User: The target is the DUF2325 domain-containing protein from Bacillota: MSIVVIGGDHLGSIEKNLYAVGVQELTHISGRNSPAKAKLAISKKTDAVLVLTDYINHNTAAMAKNLAKAHSIPLIFAKRSWTSVAEKLKSEGIIGR
The starting design, a nanobody and the first reference: DVQLVESGGGLVQPGGSLRLSCAASGDILSSSYVGWYRQAPGKQRELVATITVSGRTNYADSVKGRFTISRDNAKNTVYLQMNSLRPEDTAVYYCNANGLEEDFSPKNYWGQGTLVTVSS

Predicted structure:
């Protein structure tokens, strides 16, 4: 699984747990970075875009939404916590219980 | 106690086909993110194909158009159909299943692997 995470300064336990559920390629774009970095990170090979709503630039979020739509990639909004991320991964049909 | 078991490996000529199966002792594959991986001698393990719970698939560039991952929830089995096999496809193939515990802790399982040899 290739995932692009946008938002937050640090992922904390989210990064470790994403690798633990089968993420092979993880790209983290800080919420303070420009939209150009997110544009370069999101490709047709990206399986999901995860946006951490507590720590994101509005312009970066809007660009991520447009790119995810253009590539038909699931766009997931979650709080910066593993439980929130995991619930959203489940509800999007990526992973289950 | 859940076990993943791969099967269907063997010796095949270039251009041939094989179908790998991944079965679980428990009913966990229908709720798992599943990947097929391979490791050739002297190389790192590499991702070959993946399937999400909802059925979205992805493939390594080296196998696109030749390999197909699929899931049969009624049989609790995930397949890798391998067509137009090449000598560079020779590897041990592993099934990997990923899920969440009830408290959302990550869980994953690996099989022991099945050998695929593509040779004249």
């Amino acid at each position: 699984m290739s995932i692009v995470v946008i938002g937050g300064d640090h992922l904390g336990s989210i990064e470790k747990n994403l690798y633990a559920v089968g993420v092979q390629e993880l790209t983290h774009i800080s919420g303070r970075n420009s939209p150009a970095k997110a544009k370069l990170a999101i490709s047709k090979k990206t399986d999901a875009v995860l946006v951490l709503t507590d720590y994101i630039n509005h312009n970066t979020a809007a660009m991520a939404k447009n790119l995810a739509k253009a590539h038909s990639i699931p766009l997931i909004f979650a709080k910066r916590s593993w439980t929130s991320v995991a619930e959203k991964l489940k509800s999007e049909g990526i992973i289950g219980r | 106690d859940v076990q993943l078991v791969e099967s269907g490996g063997g010796l095949v000529q270039p251009g041939g086909s094989l179908r790998l199966s991944c079965a679980a002792s428990g009913d966990i594959l229908s709720s798992s993110y599943v990947g097929w991986y391979r490791q050739a001698p002297g190389k790192q393990r590499e991702l070959v194909a993946t399937i999400t719970v909802s059925g979205r698939t992805n493939y390594a560039d080296s196998v696109k158009g030749r390999f197909t991952i699929s899931r049969d929830n009624a049989k609790n089995t995930v397949y890798l159909q391998m067509n137009s096999l090449r000598p560079e496809d020779t590897a041990v193939y592993y099934c990997n299943a990923n899920g969440l515990e009830e408290d959302f802790s990550p869980k994953n399982y690996w099989g022991q692997g099945t050998l695929v040899t593509v040779s004249s």
Every structure and every effect on binding discussed here is inferred by computation, not observed in an experiment.
Counting residues straight along each chain, take a first mutant with two changes: glutamate in place of Tyr33 in CDR1, and glutamine in place of Leu100 in CDR3. Is it better, worse, or the same as the reference for binding the target?

Expert: Much worse, by prediction. In the reference, the binder's Tyr33 packs on the target's Met1, Gly22 and Ile95, and its side chain hydrogen-bonds to the backbone of Met1. Leu100 packs on Ala86 and Ile95 and pairs backbone to backbone with Gly96. The mutant has no reliably modelled placement, so its new contacts can't be read. A charge at 33 and a polar group at 100 probably suit these largely nonpolar surroundings poorly, but the two effects can't be separated.

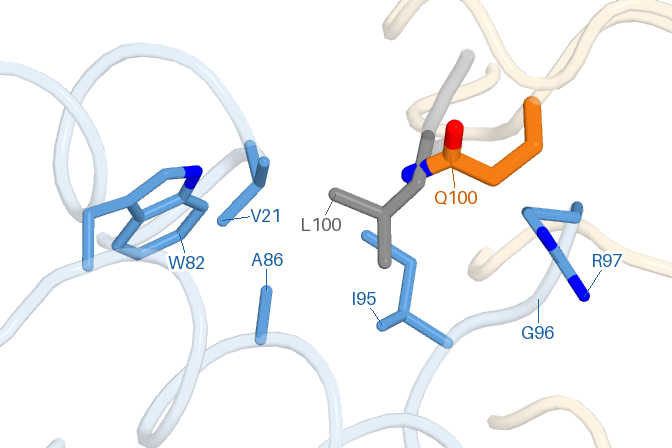
Glutamine (orange) in place of the binder's Leu100 (gray), laid onto the earlier design's pose, near target residues Val21, Trp82, Ala86, Ile95, Gly96 and Arg97 (blue). In every panel, a dashed line is a polar contact in that particular model; the description keeps to bonds found in a majority of the models.

User: Now isoleucine in place of Leu100, on its own. Would that mutant be preferred over the reference for engaging the target?

Expert: No, the reference is predicted to bind far better. Leu100 offers the same contacts as before: packing on Ala86 and Ile95, plus the backbone pairing with Gly96. With isoleucine, the modelling gives no trustworthy pose to compare. Both side chains are nonpolar and similar in size, so loss of greasy character can't be the reason, and the contacts don't supply another.

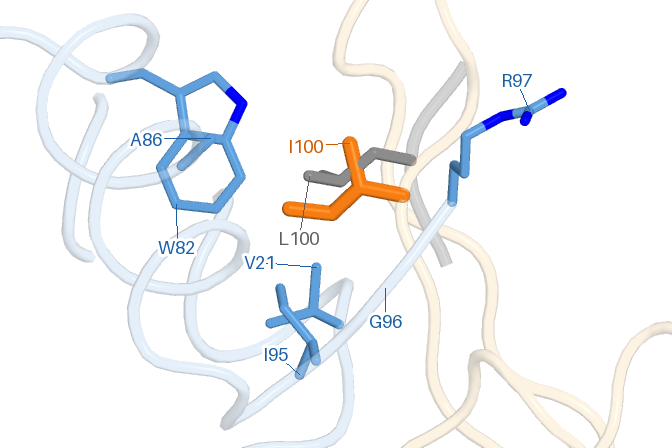
Isoleucine in place of the binder's Leu100, with target residues Val21, Trp82, Ala86, Ile95, Gly96 and Arg97.

User: Next, isoleucine in place of Val53 in CDR2, together with threonine in place of Gly99 in CDR3. Does this pair damage the interface between the binder and the target?

Expert: Yes, predicted binding suffers badly. In the reference, Val53 runs along the target's C-terminal loop, with backbone hydrogen bonds to Gly93 and Ile94 and packing on Gly93, Ile94 and Ile95. Gly99 sits close to Val21, Ile95 and Gly96 but makes little real contact. The mutant's position on the target is too uncertain to show what replaces this. Both new side chains are bulkier, so crowding is possible at either site, and nothing here tells which change matters more.

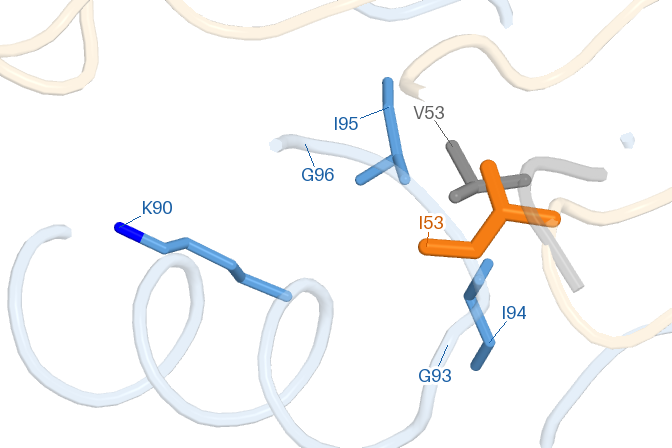
Isoleucine in place of the binder's Val53, with target residues Lys90, Gly93, Ile94, Ile95 and Gly96.

User: Consider methionine in place of Gly99 and asparagine in place of Pro106, both in CDR3. Tell me plainly whether they help or harm the binder's binding.

Expert: They harm it, and the predicted loss is large. Pro106 packs on the target's Asn17, Ala20, Val21 and Trp82, a patch formed by one helix and the start of another. Gly99 only skirts Val21, Ile95 and Gly96. No dependable complex is predicted for the mutant. Asparagine is more polar than proline and may fit that patch less well, but the long methionine arrives at the same time, so the blame stays shared.

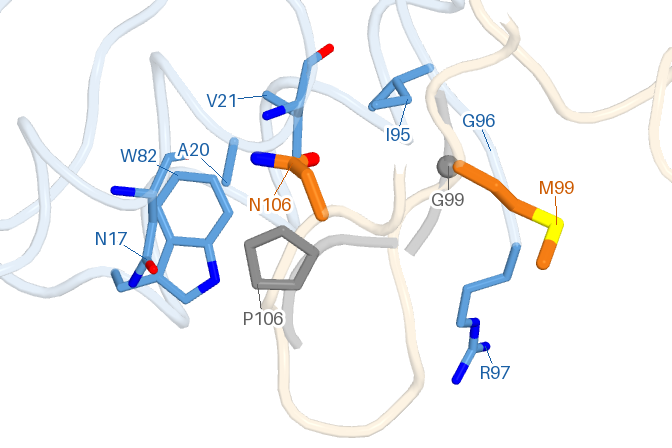
Asparagine in place of the binder's Pro106 and methionine in place of Gly99, laid onto the earlier design's pose, with target residues Asn17, Ala20, Val21, Trp82, Ile95, Gly96 and Arg97.

User: Back in CDR2, how should a mutant with tryptophan in place of Thr52 be ranked against the reference?

Expert: Far above it, by prediction, so Trp52 is carried forward into a new reference. Thr52 packs only on the target's Ile94. Trp52 still packs there and also reaches Met1, Asp47 and Pro74. The likely reason is size: a large aromatic side chain covers several neighboring target residues that threonine is too small to touch.

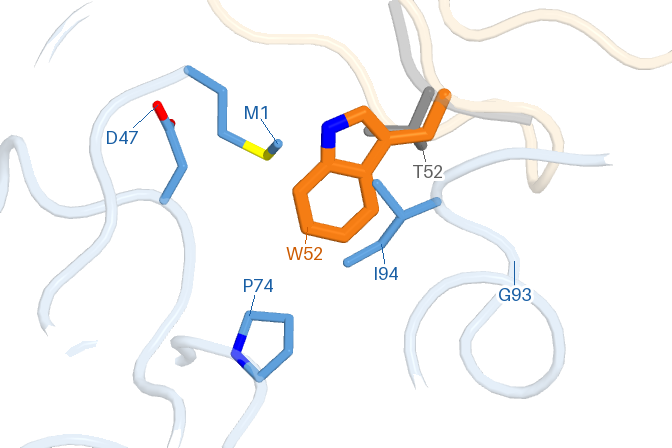
Tryptophan in place of the binder's Thr52, with target residues Met1, Asp47, Pro74, Gly93 and Ile94.

User: On that Trp52 reference, try isoleucine in place of Tyr33 with proline in place of Gly99. Is the mutant better, worse, or the same?

Expert: Much worse, according to the predictions. Tyr33 combines packing on Met1, Gly22 and Ile95 with a side-chain hydrogen bond to the backbone of Met1. Isoleucine is nonpolar and can't make that bond, which may contribute. Proline also stiffens the chain at 99, where glycine is flexible. The mutant doesn't settle into a pose that can be relied on, so the two changes can't be told apart.

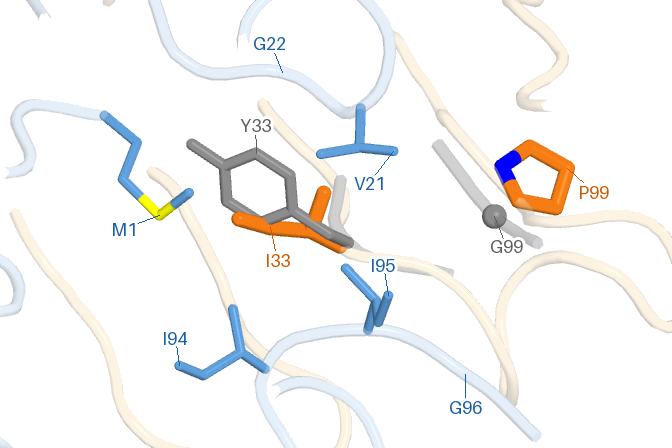
Isoleucine in place of the binder's Tyr33 and proline in place of Gly99, with target residues Met1, Val21, Gly22, Ile94, Ile95 and Gly96.

User: What about methionine in place of Trp52? Would that mutant be preferred over the reference?

Expert: No, the reference is expected to bind far better. Trp52 packs on Met1, Asp47, Pro74 and Ile94, while Met52 keeps only Asp47 and Ile94. Neighboring Val53 picks up packing on Gly93, which evidently doesn't compensate in the prediction. Methionine is nonpolar and fairly long, but it lacks the broad aromatic surface that seems to serve this spot.

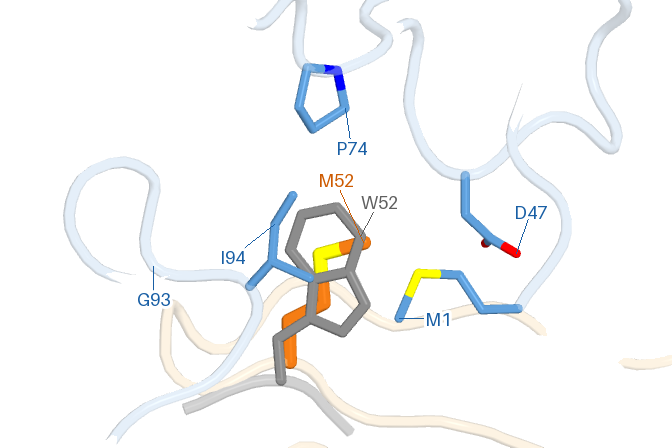
Methionine in place of the binder's Trp52, with target residues Met1, Asp47, Pro74, Gly93 and Ile94.

User: And asparagine in place of Trp52: does it damage the interface?

Expert: Yes, the predicted damage is large. Asn52 packs only on the target's Ile94, giving up Met1, Asp47 and Pro74. The surroundings change too: the binder's Tyr33 now hydrogen-bonds to Asp47 instead of the backbone of Met1 and no longer packs on Gly22, and Ser31 loses its packing on Gly96. Val53 gains packing on Gly93. A small polar side chain probably can't fill the space tryptophan covers.

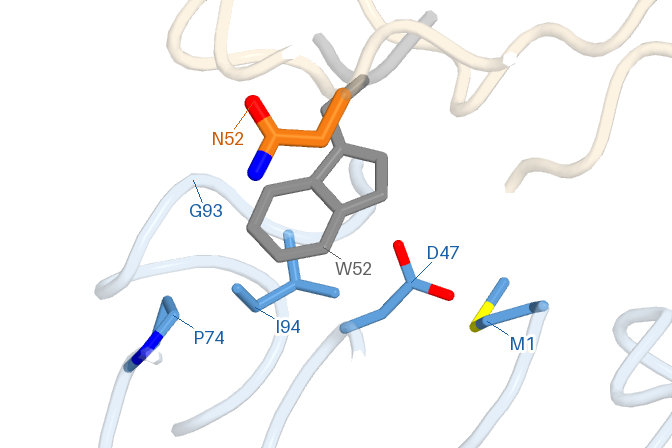
Asparagine in place of the binder's Trp52, with target residues Met1, Asp47, Pro74, Gly93 and Ile94.

User: Return to CDR3, with histidine in place of Leu100. Tell me plainly whether it helps or harms.

Expert: It harms, with a large predicted loss. Leu100 packs on the target's Ala86 and Ile95 and pairs with the backbone of Gly96. The histidine mutant can't be placed on the target with confidence, so the fate of those contacts is unknown. Histidine is more polar than leucine, a plausible handicap beside Ala86 and Ile95. That can't be the whole story at this position, though, since nonpolar isoleucine also fares badly in the starting design.

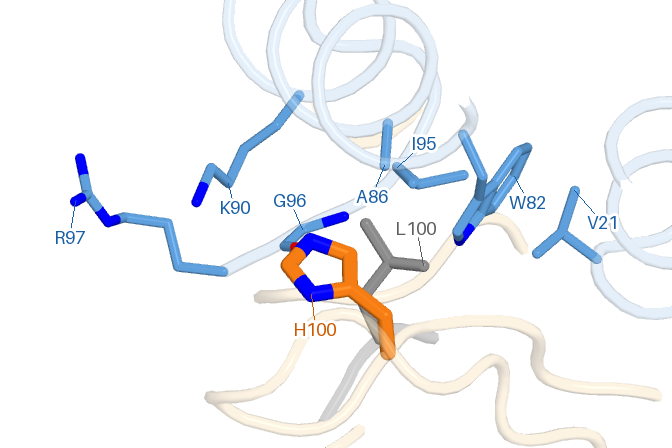
Histidine in place of the binder's Leu100, with target residues Val21, Trp82, Ala86, Lys90, Ile95, Gly96 and Arg97.

User: How should aspartate in place of Pro106 be ranked against the reference?

Expert: Far below it, by prediction. Pro106 rests on the target's Asn17, Ala20, Val21 and Trp82. With aspartate, no pose emerges that is firm enough to interpret. Putting a negative charge against a mostly nonpolar patch is a likely cost. This change is made alone, so the loss belongs to position 106.

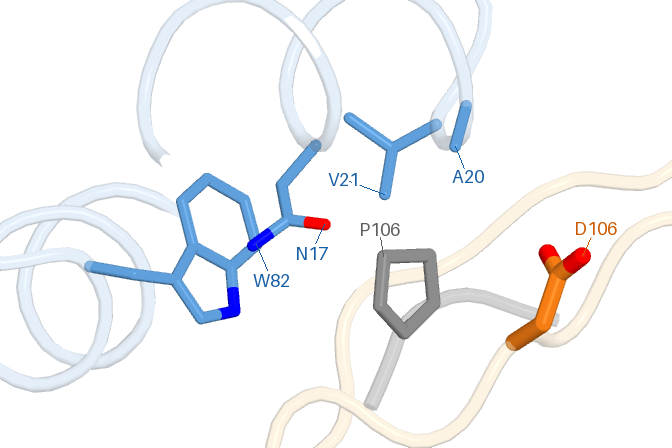
Aspartate in place of the binder's Pro106, laid onto the earlier design's pose, with target residues Asn17, Ala20, Val21 and Trp82.

User: Now two changes in CDR3: valine in place of Gly99 and alanine in place of Phe104. Is this mutant better, worse, or the same as the reference?

Expert: Better, by prediction, and both changes are carried forward. Phe104 packs on the target's Thr83, Ala86 and Glu87, and its backbone hydrogen-bonds to Trp82. Ala104 gives up the packing but keeps the backbone bond. Val99 lies near Ile95 without packing firmly. Elsewhere, Leu100 gains packing on Lys90 but loses its backbone pairing with Gly96, and Ser31 loses a bond to the backbone of Arg97. On balance these contacts don't explain the gain, and neither change can claim it.

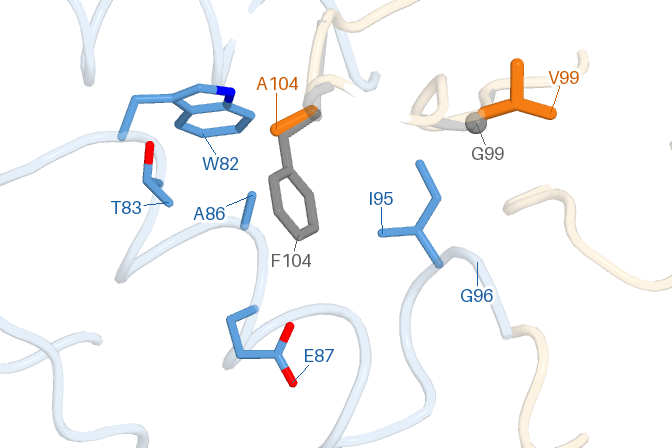
Alanine in place of the binder's Phe104 and valine in place of Gly99, with target residues Trp82, Thr83, Ala86, Glu87, Ile95 and Gly96.

User: With Trp52, Val99 and Ala104 in the reference, put valine in place of Asn98. Would that be preferred?

Expert: No, the reference is predicted to bind better. Asn98 packs on the target's Val21. Val98 does the same and adds Ile95, so the direct contacts look slightly richer. Away from the change, the binder's framework residue Tyr37 stops packing on Gln24. That loss may contribute, but the contacts explain the result only in part.

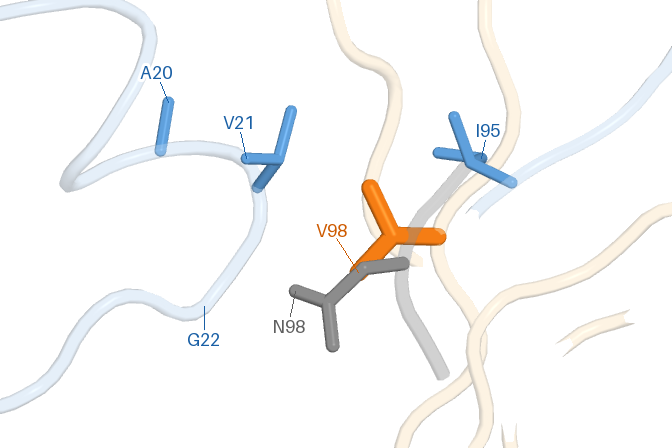
Valine in place of the binder's Asn98, with target residues Ala20, Val21, Gly22 and Ile95.

User: Take phenylalanine in place of Tyr33 and serine in place of Asn58 in CDR2. Does the pair damage the interface?

Expert: Yes, binding is expected to suffer. Phe33 keeps the packing on Met1, Val21, Gly22 and Ile95 and adds Ile94, but without tyrosine's hydroxyl it loses the hydrogen bond to the backbone of Met1. That is the clearest loss and a likely reason. Position 58 merely sits near the target's Asp47 before and after, yet its share can't be excluded.

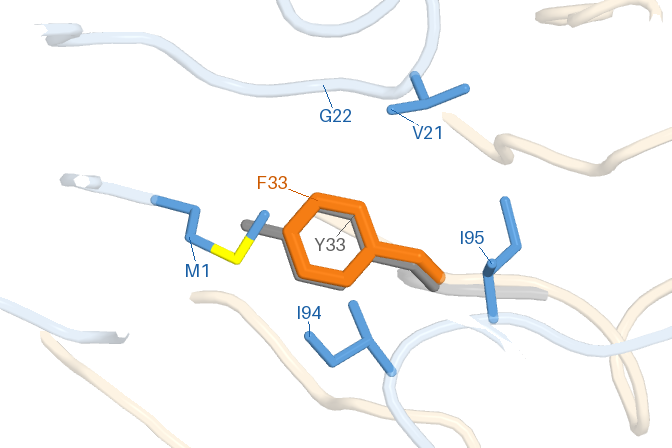
Phenylalanine in place of the binder's Tyr33, with target residues Met1, Val21, Gly22, Ile94 and Ile95.

User: Next, serine in place of Val99. Tell me plainly: help or harm?

Expert: Harm, by prediction. Both Val99 and Ser99 only approach the target's Ile95, so the direct contact hardly differs. Serine is smaller and more polar, which may suit a nonpolar neighbor less. The binder's Asn108 also loses its side-chain hydrogen bond to the backbone of Ala20, though the contacts don't show how a change at 99 causes that.

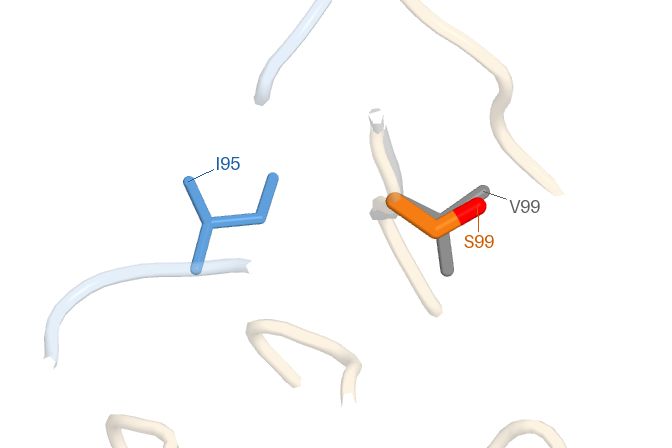
Serine in place of the binder's Val99, with target residue Ile95.

User: How should methionine in place of Trp52, combined with serine in place of Asn108, be ranked against the reference?

Expert: Below the reference, by prediction. Met52 packs only on Ile94, where Trp52 also covers Met1, Asp47 and Pro74. Ser108 just grazes Ala20 and loses asparagine's hydrogen bond to that residue's backbone. Leu100 gains packing on Val21 and Trp82, but this doesn't make up the difference. The smaller reach at 52 is a likely factor, with the part played by 108 left open.

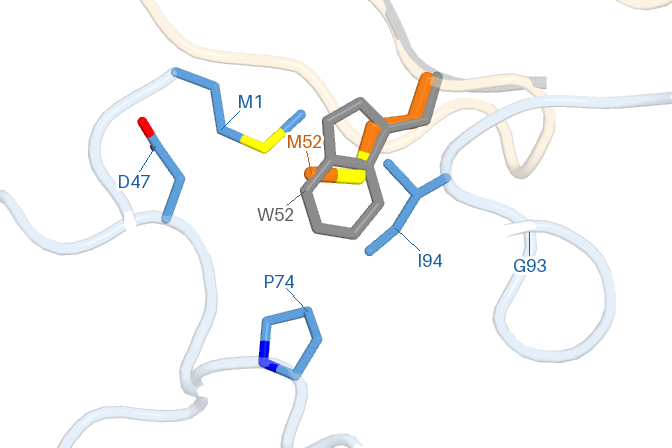
Methionine in place of the binder's Trp52, with target residues Met1, Asp47, Pro74, Gly93 and Ile94.

User: And valine alone in place of Trp52: better, worse, or the same?

Expert: Much worse, by prediction. Val52 packs on the target's Gly93 and Ile94 but leaves Met1, Asp47 and Pro74 uncovered. The binder's Arg56 also loses its side-chain hydrogen bond to the backbone of Ser72. Valine is nonpolar but small, so lack of reach is again the likely trouble.

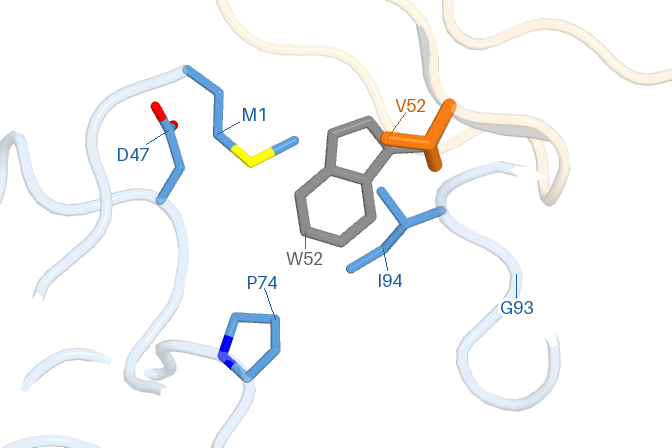
Valine in place of the binder's Trp52, with target residues Met1, Asp47, Pro74, Gly93 and Ile94.

User: Moving to CDR1, would alanine in place of Ser31 be preferred over the reference?

Expert: No, the reference is predicted to bind far better. Ser31 pairs backbone to backbone with the target's Gly96. In the mutant the whole binder shifts: Ala31 is merely close to Gly96, and Tyr33 loses its contacts with Met1 and Ile95. In exchange, the binder's Asp27 forms a salt bridge with Arg97, and Leu29 packs on and pairs with the same residue. Alanine still has a backbone to offer, so the contacts show what is lost but not why so small a change moves the binder.

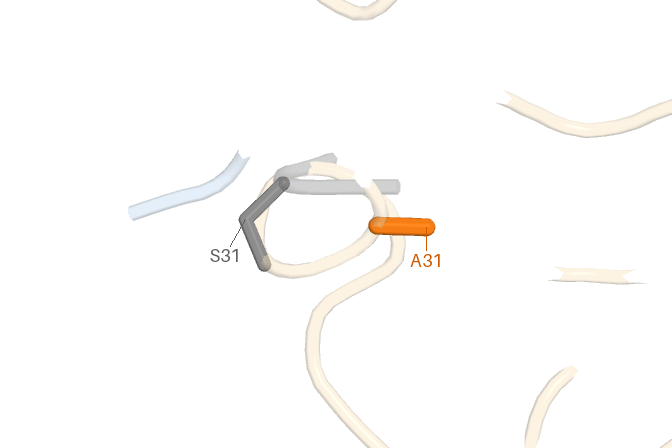
Alanine in place of the binder's Ser31, with the old binder laid onto the new pose and no target residue close enough to be drawn.

User: Isoleucine in place of Leu100 again, this time on the reference with Trp52, Val99 and Ala104. Does it damage the interface?

Expert: No, it is predicted to benefit binding, and Ile100 is carried forward. Leu100 packs on Ala86, Lys90 and Ile95. Ile100 keeps all three, adds Val21 and Trp82, and gains backbone hydrogen bonds to Lys90 and with Gly96. Nearby, Val99 now packs on Arg97, and the backbone of Glu101 bonds to Lys90. The fuller contacts plausibly account for the gain. The same change fails in the starting design, so its value appears to depend on the surrounding residues.

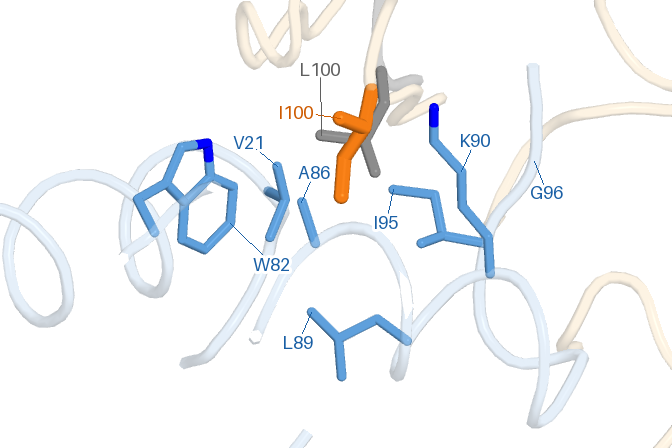
Isoleucine in place of the binder's Leu100, with target residues Val21, Trp82, Ala86, Leu89, Lys90, Ile95 and Gly96.

User: With Ile100 now in the reference, put leucine in place of Ile100 and tyrosine in place of Asn108. Tell me plainly whether this helps or harms.

Expert: It harms, by prediction. Leu100 loses the packing on Val21 and Trp82 and the backbone bonds with Lys90 and Gly96. Tyr108 only brushes Ala20, without asparagine's hydrogen bond to its backbone. Trp52 also drops Asp47, Val99 drops Arg97, and Glu101 loses its bond to Lys90. Pro106 gains Val21. The lost contacts fit the poorer result, but the two changes share responsibility.

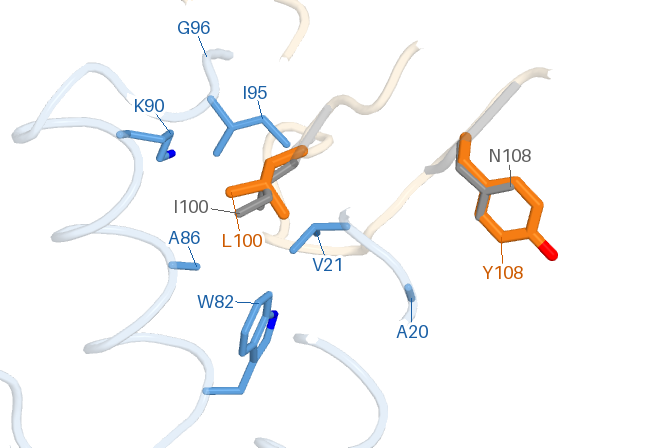
Leucine in place of the binder's Ile100 and tyrosine in place of Asn108, with target residues Ala20, Val21, Trp82, Ala86, Lys90, Ile95 and Gly96.

User: Which design stands as the best overall?

Expert: The one carrying Trp52, Val99, Ile100 and Ala104, predicted to bind far better than the starting design: DVQLVESGGGLVQPGGSLRLSCAASGDILSSSYVGWYRQAPGKQRELVATIWVSGRTNYADSVKGRFTISRDNAKNTVYLQMNSLRPEDTAVYYCNANVIEEDASPKNYWGQGTLVTVSS

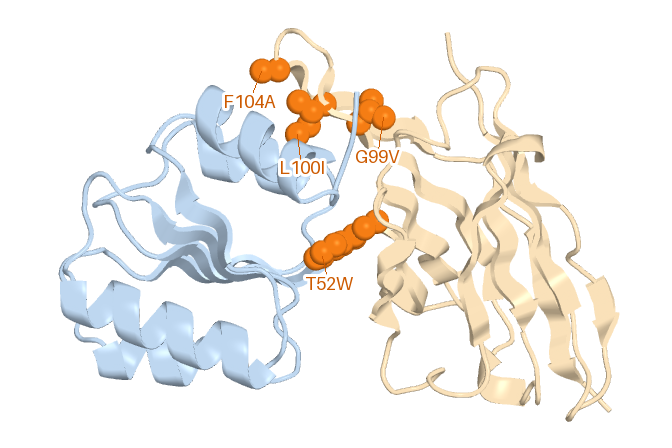
The whole final complex, with the target in pale blue, the binder in pale orange, and the side chains that differ from the start (Trp52, Val99, Ile100 and Ala104) as orange spheres.

User: What, then, does this target want from a binder?

Expert: The predictions favor a large aromatic side chain at binder position 52, where tryptophan spans the target's Met1, Asp47, Pro74 and Ile94. Threonine, methionine, asparagine and valine all cover less and rank lower; other aromatics are untested.

At 33, tyrosine is favored for joining nonpolar packing to a hydrogen bond with Met1's backbone. Glutamate, isoleucine and phenylalanine each appear in losing pairs, so that lesson is less certain.

In CDR3, position 100 favors a nonpolar side chain facing Ala86 and Ile95. Isoleucine is preferred only in the later background, so a change that fails once may merit another try after its neighbors change. Proline at 106 suits the patch around Asn17 and Ala20, and aspartate there is best avoided. Asparagine is favored over valine at 98, and valine over serine at 99. Asparagine at 108 can bond to Ala20's backbone, though its replacements were tested only alongside other changes. Alanine at 104 is acceptable in combination, but its own effect is unknown.

Along the target's Gly93 to Gly96 stretch, backbone pairing from Ser31 and Val53 matters as much as side chains do. Keeping Ser31 is strongly favored; the case for Val53 rests on one paired change. The salt bridges from Asp61 to Lys45 and from Glu101 to Arg97 look worth keeping too, though neither binder residue was varied.